An Oily Helix, an Arginine and a Strand Edge: Designing a Binder for an mRNA Interferase

The target here is an mRNA interferase from Gemmatimonadaceae, and the site chosen on it asks a binder to do two different jobs. One part is a greasy surface of leucine, isoleucine and valine side chains near the end of the chain, which rewards oily partners that fill space. Next to it runs a strand whose exposed backbone can take hydrogen bonds, with arginines and a glutamate close by. A binder has to cover the grease without leaving those charges and polar groups unsatisfied.

The binder is a 91-residue helical miniprotein. The structures are models, and every effect on binding reported below comes from a computed interface score, not an experiment. Each variant is compared with the parent sequence, meaning the best design so far.

Target sequence: MTGKSAGRVPLRGEVWQVELRPARGREQDGQRPAMIVSVDKFNRGASELVIVIPITKVNKQVASHVPVPRGEAGMEFDSYIKVEDIRSVSKERLVRYRGDLTWPRIEAVQRILRVLLDI

Starting design: DDDEEDEEIESRILGLARDFMAAMESGSSAEEARAALVGLSTALSELRESGNEALDRRVRRKVIAEIEALAAESEGSLRERLKFLAEMVRQ

Here is the predicted structure of the unmutated complex.
Amino acid sequence: MTGKSAGRVPLRGEVWQVELRPARGREQDGQRPAMIVSVDKFNRGASELVIVIPITKVNKQVASHVPVPRGEAGMEFDSYIKVEDIRSVSKERLVRYRGDLTWPRIEAVQRILRVLLDI
Amino acid sequence: DDDEEDEEIESRILGLARDFMAAMESGSSAEEARAALVGLSTALSELRESGNEALDRRVRRKVIAEIEALAAESEGSLRERLKFLAEMVRQ
Repeated sequence: MTGKSAGRVPLRGEVWQVELRPARGREQDGQRPAMIVSVDKFNRGASELVIVIPITKVNKQVASHVPVPRGEAGMEFDSYIKVEDIRSVSKERLVRYRGDLTWPRIEAVQRILRVLLDI
Repeated sequence: DDDEEDEEIESRILGLARDFMAAMESGSSAEEARAALVGLSTALSELRESGNEALDRRVRRKVIAEIEALAAESEGSLRERLKFLAEMVRQ
């Protein structure tokens, strides 16, 4: 079994490189790091979907962004999980595993989602 | 017709926003509320990524206006959650 991304089941709290849009931009091949938010049971399910939250290096200092320090989950720069940008995508868009978020990051994302969802 | 297509996109996203706000008001199950939020956010992301910047701005302004109107008539945690939602859509 390889440590590469082929055949790897995405798990909640992992950061993956994800193809979030058709190759439109010149800045990057349309791939962005994103947090896997859907639970492991859903990710293993037959839907072929996962729920992700994209990560950006742009600091807008907004309440819906969760900071991720450089070095965590393979981030080269201080980065920000854009919870407002949560979306479902096909598992086919998952390019490669990058690393794991720590529990404080995961908990912070969950807290923002709980505010919106009243759970 | 581009105008007709734009109106259909706008109507769909406004409907998704209204569905989520209704879920917030009714206290739907966590799974139902999450699905509605993801549906709305996915549609907004797709619109932004379509490159139709004018439609993206117009739709978001209308969604925010509806959220803020409900927030103004709401109290307690619902009011604060709606304000937070409006801020998220503004991003």

In the starting model, the binder's second and fourth helices do most of the work. Leu37, Val38, Ser41, Thr42 and Glu49 line the second helix, and Arg81, Phe84, Leu85 and Met88 line the fourth. Phe20, on the first helix, adds a contact at the margin.

The first variant carries four replacements: F20H, A30V, R34I and F84G. It is a poorer predicted binder than the parent sequence, which stays in place. In the parent, binder Phe84 sits among target Ala63, Ser64, Ile112, Val115 and Leu116, while Phe20 and Arg34 both touch target Leu117 and Ala30 touches target Ile119. The variant has no reliably modelled placement, so its new contacts can't be read. Glycine has no side chain to fill the space Phe84 occupied, which may contribute, but four changes at once leave the blame unassigned.

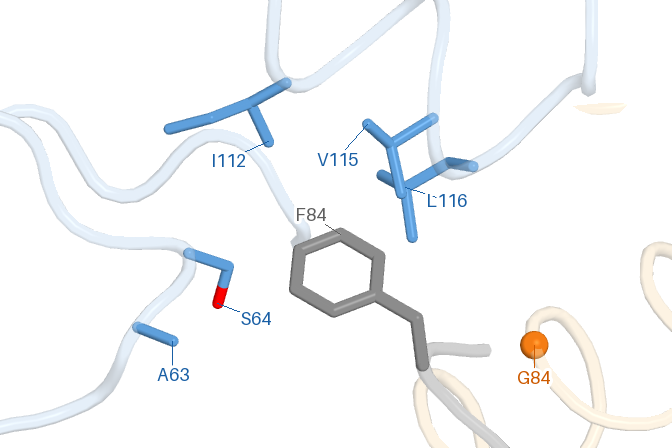
Close-up of F84G, with the old side chain in gray, the new one in orange, and target residues Ala63, Ser64, Ile112, Val115 and Leu116 in blue. The close-ups each come from a single predicted structure, whose polar contacts are dashed; the discussion ignores those that don't recur across predictions.

Next come L85I, on the fourth helix, and Q91A, at the binder's very end. Together they are strongly disfavored by the calculation, and the parent sequence is unchanged. Leu85 had rested on target Leu116, and Gln91 on target Val62 and Glu84. L85I keeps an oily side chain, whereas Q91A gives up both length and a polar group, so the second may matter more. The pair was not separated, and the model gives no dependable view of the new contacts.

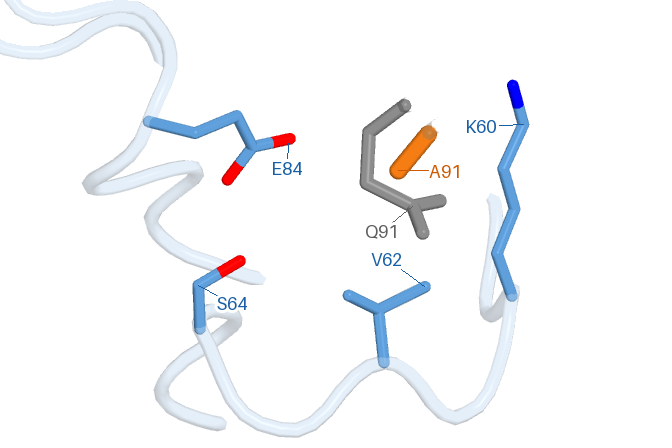
Close-up of Q91A with target residues Lys60, Val62, Ser64 and Glu84.

Another four-part variant combines F20V, R34F, S41A and E46A. It is expected to reduce affinity sharply, so the starting design remains the parent. Glu46 had no steady contact to lose. Ser41, in the middle of the second helix, had more at stake: its side chain hydrogen-bonds to the backbone of target Glu84 and Ile86. Alanine cannot make those bonds, a plausible part of the loss, though the variant's own pose is too uncertain to confirm it.

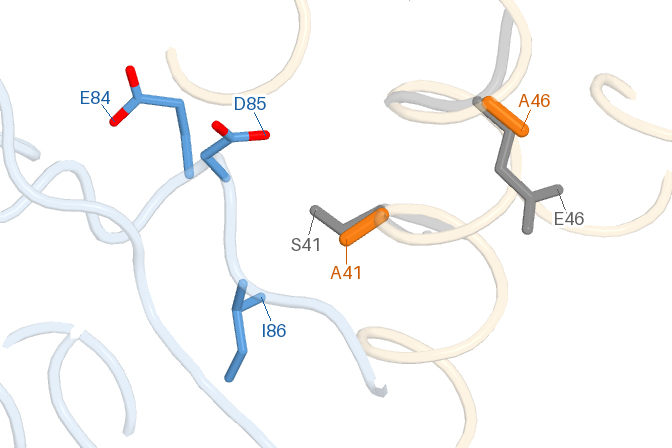
Close-up of S41A and E46A, with the variant laid onto the earlier design's pose, and target residues Glu84, Asp85 and Ile86.

F20I and E49R are then tried together. This variant is a far poorer predicted binder, and the parent sequence again stands. Binder Glu49, toward the end of the second helix, forms a salt bridge with target Arg87. Arginine at that position would set positive charge against positive charge, a likely source of trouble. No trustworthy pose emerges, and F20I could also have contributed.

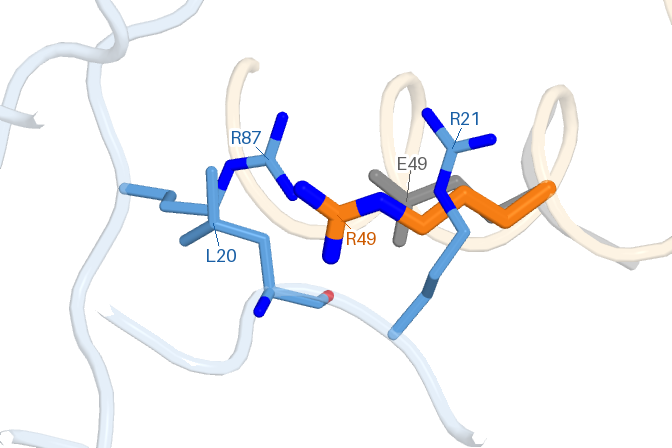
Close-up of E49R, with the variant laid onto the earlier design's pose, and target residues Leu20, Arg21 and Arg87.

The next variant has a single replacement, R34M, on the second helix. The calculation favors it, and it becomes the new parent sequence. Arg34 had touched only target Leu117; Met34 reaches both Leu113 and Leu117. An uncharged, flexible, oily side chain probably suits these two leucines better than a charged one. The gain comes even though binder Arg81 loses its hydrogen bond to the backbone of target Leu116.

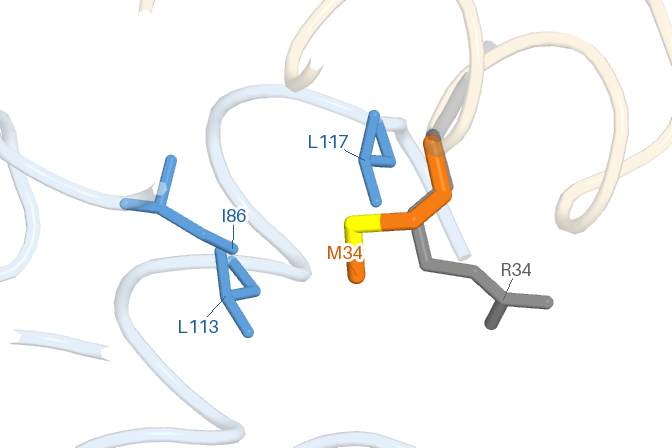
Close-up of R34M with target residues Ile86, Leu113 and Leu117.

On that new parent, L37F and L85R are combined. The result is expected to reduce affinity greatly, and the R34M design is kept. Both leucines had pressed against target Leu116, with Leu37 also covering Leu117. L85R places a charge where the neighbor is oily, which may be costly. L37F stays oily but is bulkier, and with no well-defined pose its share can't be judged.

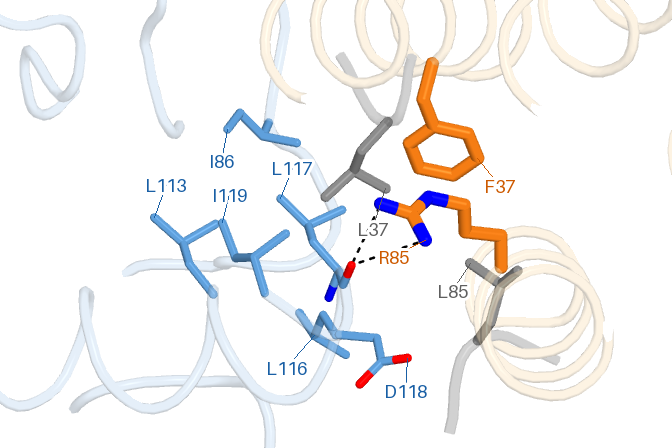
Close-up of L37F and L85R with target residues Ile86, Leu113, Leu116, Leu117, Asp118 and Ile119.

A30L, L37Y, S77H and F84N make up the following variant. It is a much poorer predicted binder than the parent sequence, which carries on. Ser77 had no steady contact, but the other three positions all face the target's oily surface. F84N swaps a large aromatic ring for a small polar group in greasy surroundings, a reasonable suspect. The model does not place the variant securely, and nothing isolates any one change.

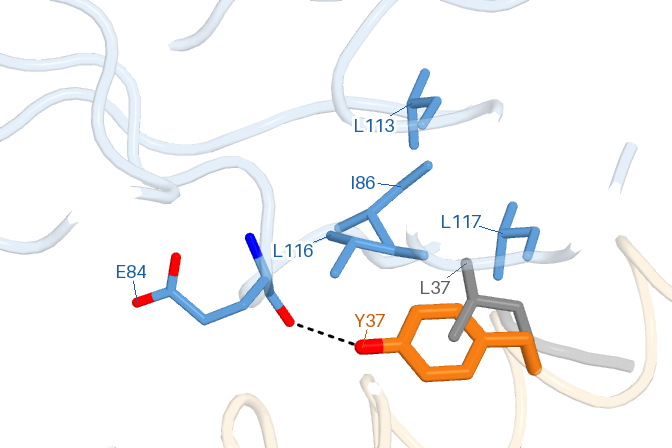
Close-up of L37Y with target residues Glu84, Ile86, Leu113, Leu116 and Leu117.

S45D on the second helix is paired with R81Q on the fourth. The calculation strongly disfavors the pair, and the parent sequence does not change. Binder Ser45 had a hydrogen bond with target Arg87, while binder Arg81 lay against target Val115 and Asp118. R81Q removes a positive charge from beside the acidic Asp118, which may hurt. An acid near Arg87 might have been expected to help, so the role of S45D stays open, as does the variant's pose.

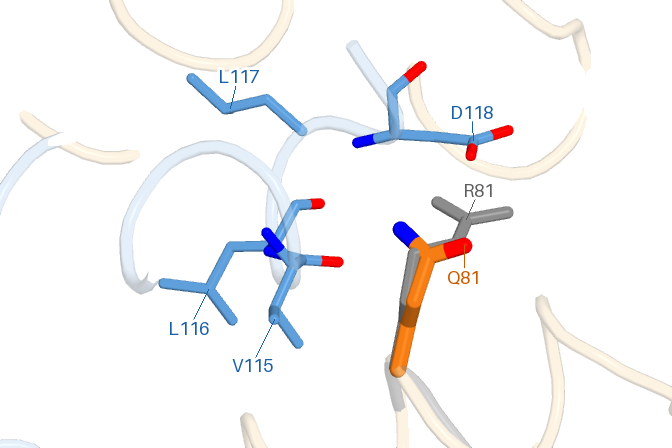
Close-up of R81Q, with the variant laid onto the earlier design's pose, and target residues Val115, Leu116, Leu117 and Asp118.

Q91R is tested alone. It is a poorer predicted binder, so Gln91 stays. In the current parent, Gln91 touches target Glu84; Arg91 touches both Val62 and Glu84. More contact and an opposite charge near Glu84 would seem helpful, so the contacts do not explain this result.

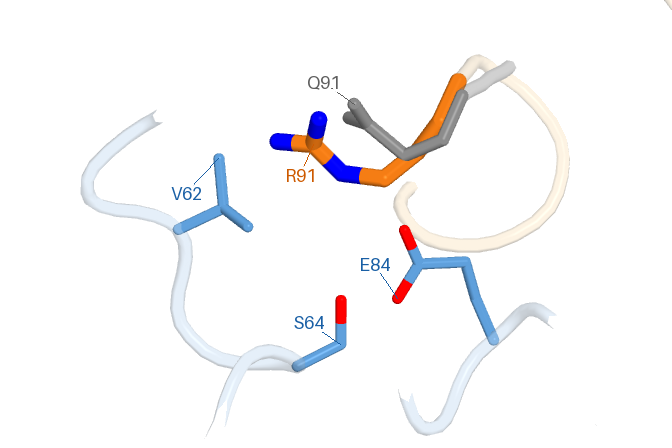
Close-up of Q91R with target residues Val62, Ser64 and Glu84.

E49L, another single replacement, is likewise disfavored by the calculation, and the parent sequence keeps its glutamate. Leu49 gives up the salt bridge with target Arg87 and settles against target Ala23 instead. Binder Val38 also loses its contact with target Ser88. An oily side chain cannot answer the arginine's charge, the likeliest reason for the drop.

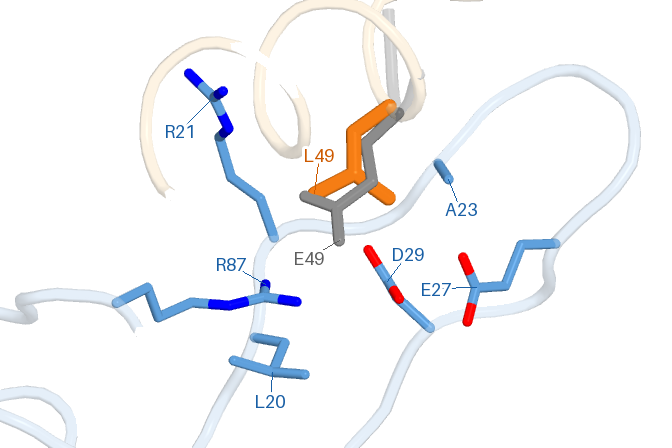
Close-up of E49L with target residues Leu20, Arg21, Ala23, Glu27, Asp29 and Arg87.

A30F and R81M are introduced together. The variant is expected to reduce affinity by a wide margin, leaving the parent as it was. Small Ala30 had sat against target Ile119, and Arg81 against target Val115 and Asp118. As with R81Q, R81M removes the positive charge near Asp118, while A30F adds a great deal of bulk. Either could be at fault, and the model offers no settled pose to decide between them.

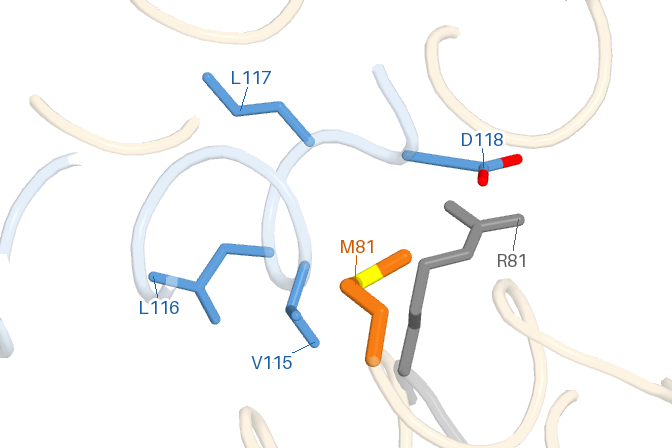
Close-up of R81M with target residues Val115, Leu116, Leu117 and Asp118.

E49R returns, this time by itself on the R34M parent. It is a far poorer predicted binder, and Glu49 is retained. With no other change present, the loss belongs to this position. Trading an acid for a base opposite target Arg87 turns attraction into probable repulsion, although the variant's contacts are not modelled with confidence.

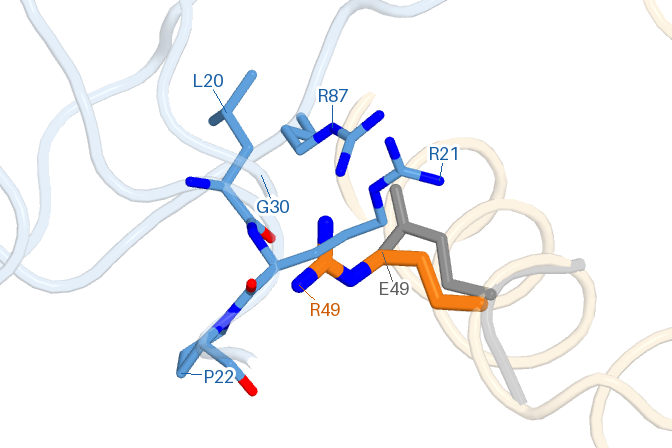
Close-up of E49R, with the variant laid onto the earlier design's pose, and target residues Leu20, Arg21, Pro22, Gly30 and Arg87.

Q91K puts the other common basic side chain at the binder's end. It too is disfavored by the calculation, so the parent sequence holds. Lys91 touches target Val62 but no longer Glu84. That lost contact may count against it, yet Q91R kept Glu84 and also fared worse, so contact alone is not the full story.

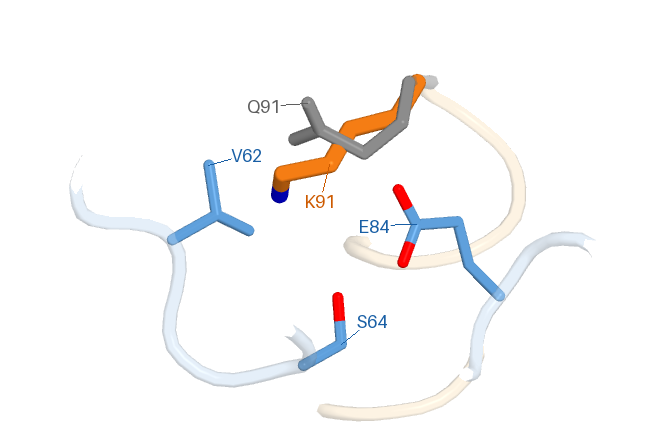
Close-up of Q91K with target residues Val62, Ser64 and Glu84.

Four replacements follow: M34I, E49Y, F84L and M88H. Together they are expected to reduce affinity severely, and the parent is not replaced. Met88 had touched target Glu84 and Leu116, and Met34 had covered Leu113 and Leu117. E49Y once more removes the acid that pairs with target Arg87, which fits the losses seen with leucine and arginine there. The other three changes may add to the damage, but the pose is too unsure to apportion it.

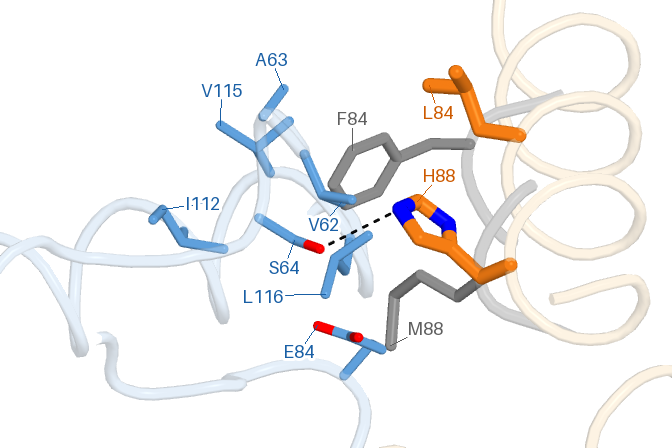
Close-up of F84L and M88H with target residues Val62, Ala63, Ser64, Glu84, Ile112, Val115 and Leu116.

F20L on the first helix now joins E49D on the second. This variant is a far better predicted binder and becomes the parent sequence. Asp49 keeps the salt bridge with target Arg87 and also touches target Arg21, so the acid is preserved in a shorter form. Leu20, by contrast, makes only a faint contact with target Leu117. Elsewhere, Leu37 gains target Ile86 and Arg81 regains its hydrogen bond to the backbone of Leu116, while Leu85 lets go of Leu116. The acid near two arginines is an attractive explanation, but the two replacements were never separated.

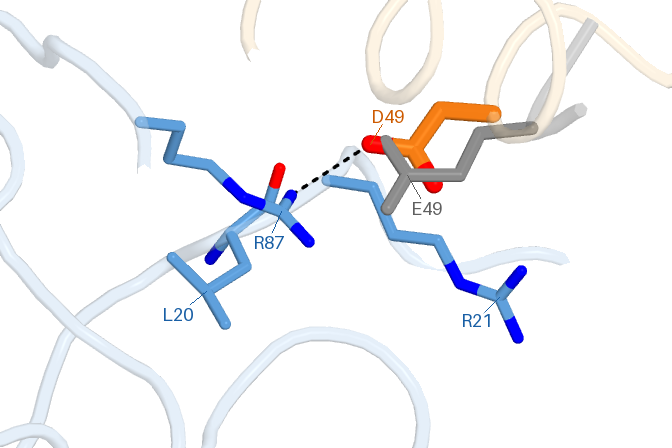
Close-up of E49D with target residues Leu20, Arg21 and Arg87.

D1S, I9T, S28A and E87M are then added together. The calculation favors this variant, and it replaces the parent sequence. The first three positions have no steady contact with the target before or after. Met87, on the fourth helix, only grazes target Ala63 and Ser64, and Phe84 loses its contact with Leu116. The contacts therefore do not account for the gain, and no single replacement can claim it.

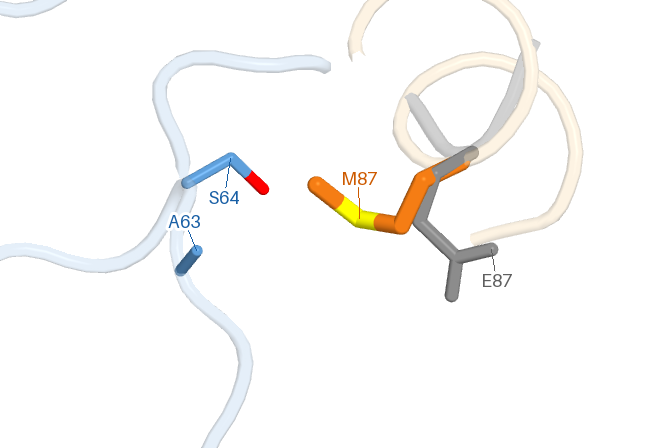
Close-up of E87M with target residues Ala63 and Ser64.

That variant is the best design of the run, and a far better predicted binder than the starting one. It carries D1S, I9T, F20L, S28A, R34M, E49D and E87M, and its interface is modelled with confidence.

Final design: SDDEEDEETESRILGLARDLMAAMESGASAEEAMAALVGLSTALSELRDSGNEALDRRVRRKVIAEIEALAAESEGSLRERLKFLAMMVRQ

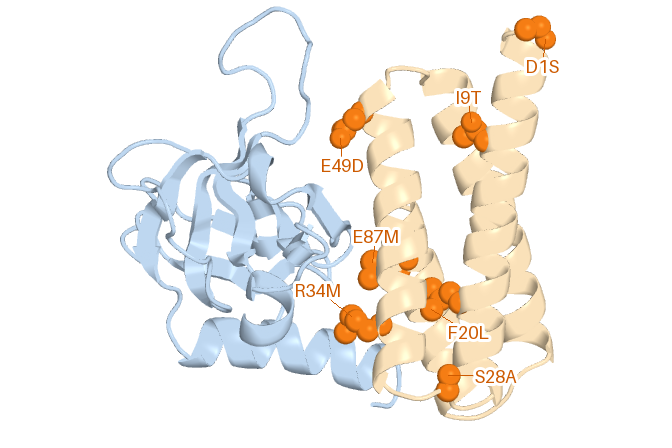
The whole final complex, with the target in pale blue, the binder in pale orange, and the side chains that differ from the start as orange spheres.

What does this target want from a binder? The predictions favor a second helix with an oily stretch and an acidic end. Met34 and Leu37 cover target Leu113, Leu116 and Leu117, and Val38 lies over the neighboring strand. Methionine beats arginine at position 34 in a direct test; isoleucine and phenylalanine appeared there only in losing groups, so they remain unjudged. Small Ala30 and Ala33 fit close to the target's end, and larger residues at 30 fared badly, though always in company.

Position 49 gives the clearest lesson: keep an acid facing target Arg87. Arginine and leucine each lose on their own, and tyrosine loses in a group. Aspartate appears in a large gain, shared with F20L. Nearby, Ser41 and Thr42 use their side chains to hydrogen-bond to the strand's backbone, so small hydroxyl residues look worth keeping, though Thr42 was never varied and S41A was tested only with other changes.

On the fourth helix, the predictions favor a large aromatic at 84, an arginine at 81 near Asp118, and methionine at 88, but every replacement at these positions came with others. At the end of the chain, neutral, polar Gln91 is preferred to either basic residue, for reasons the contacts leave unclear. Above all, avoid placing positive charge against Arg87, and be wary of polar or charged groups against the oily helix.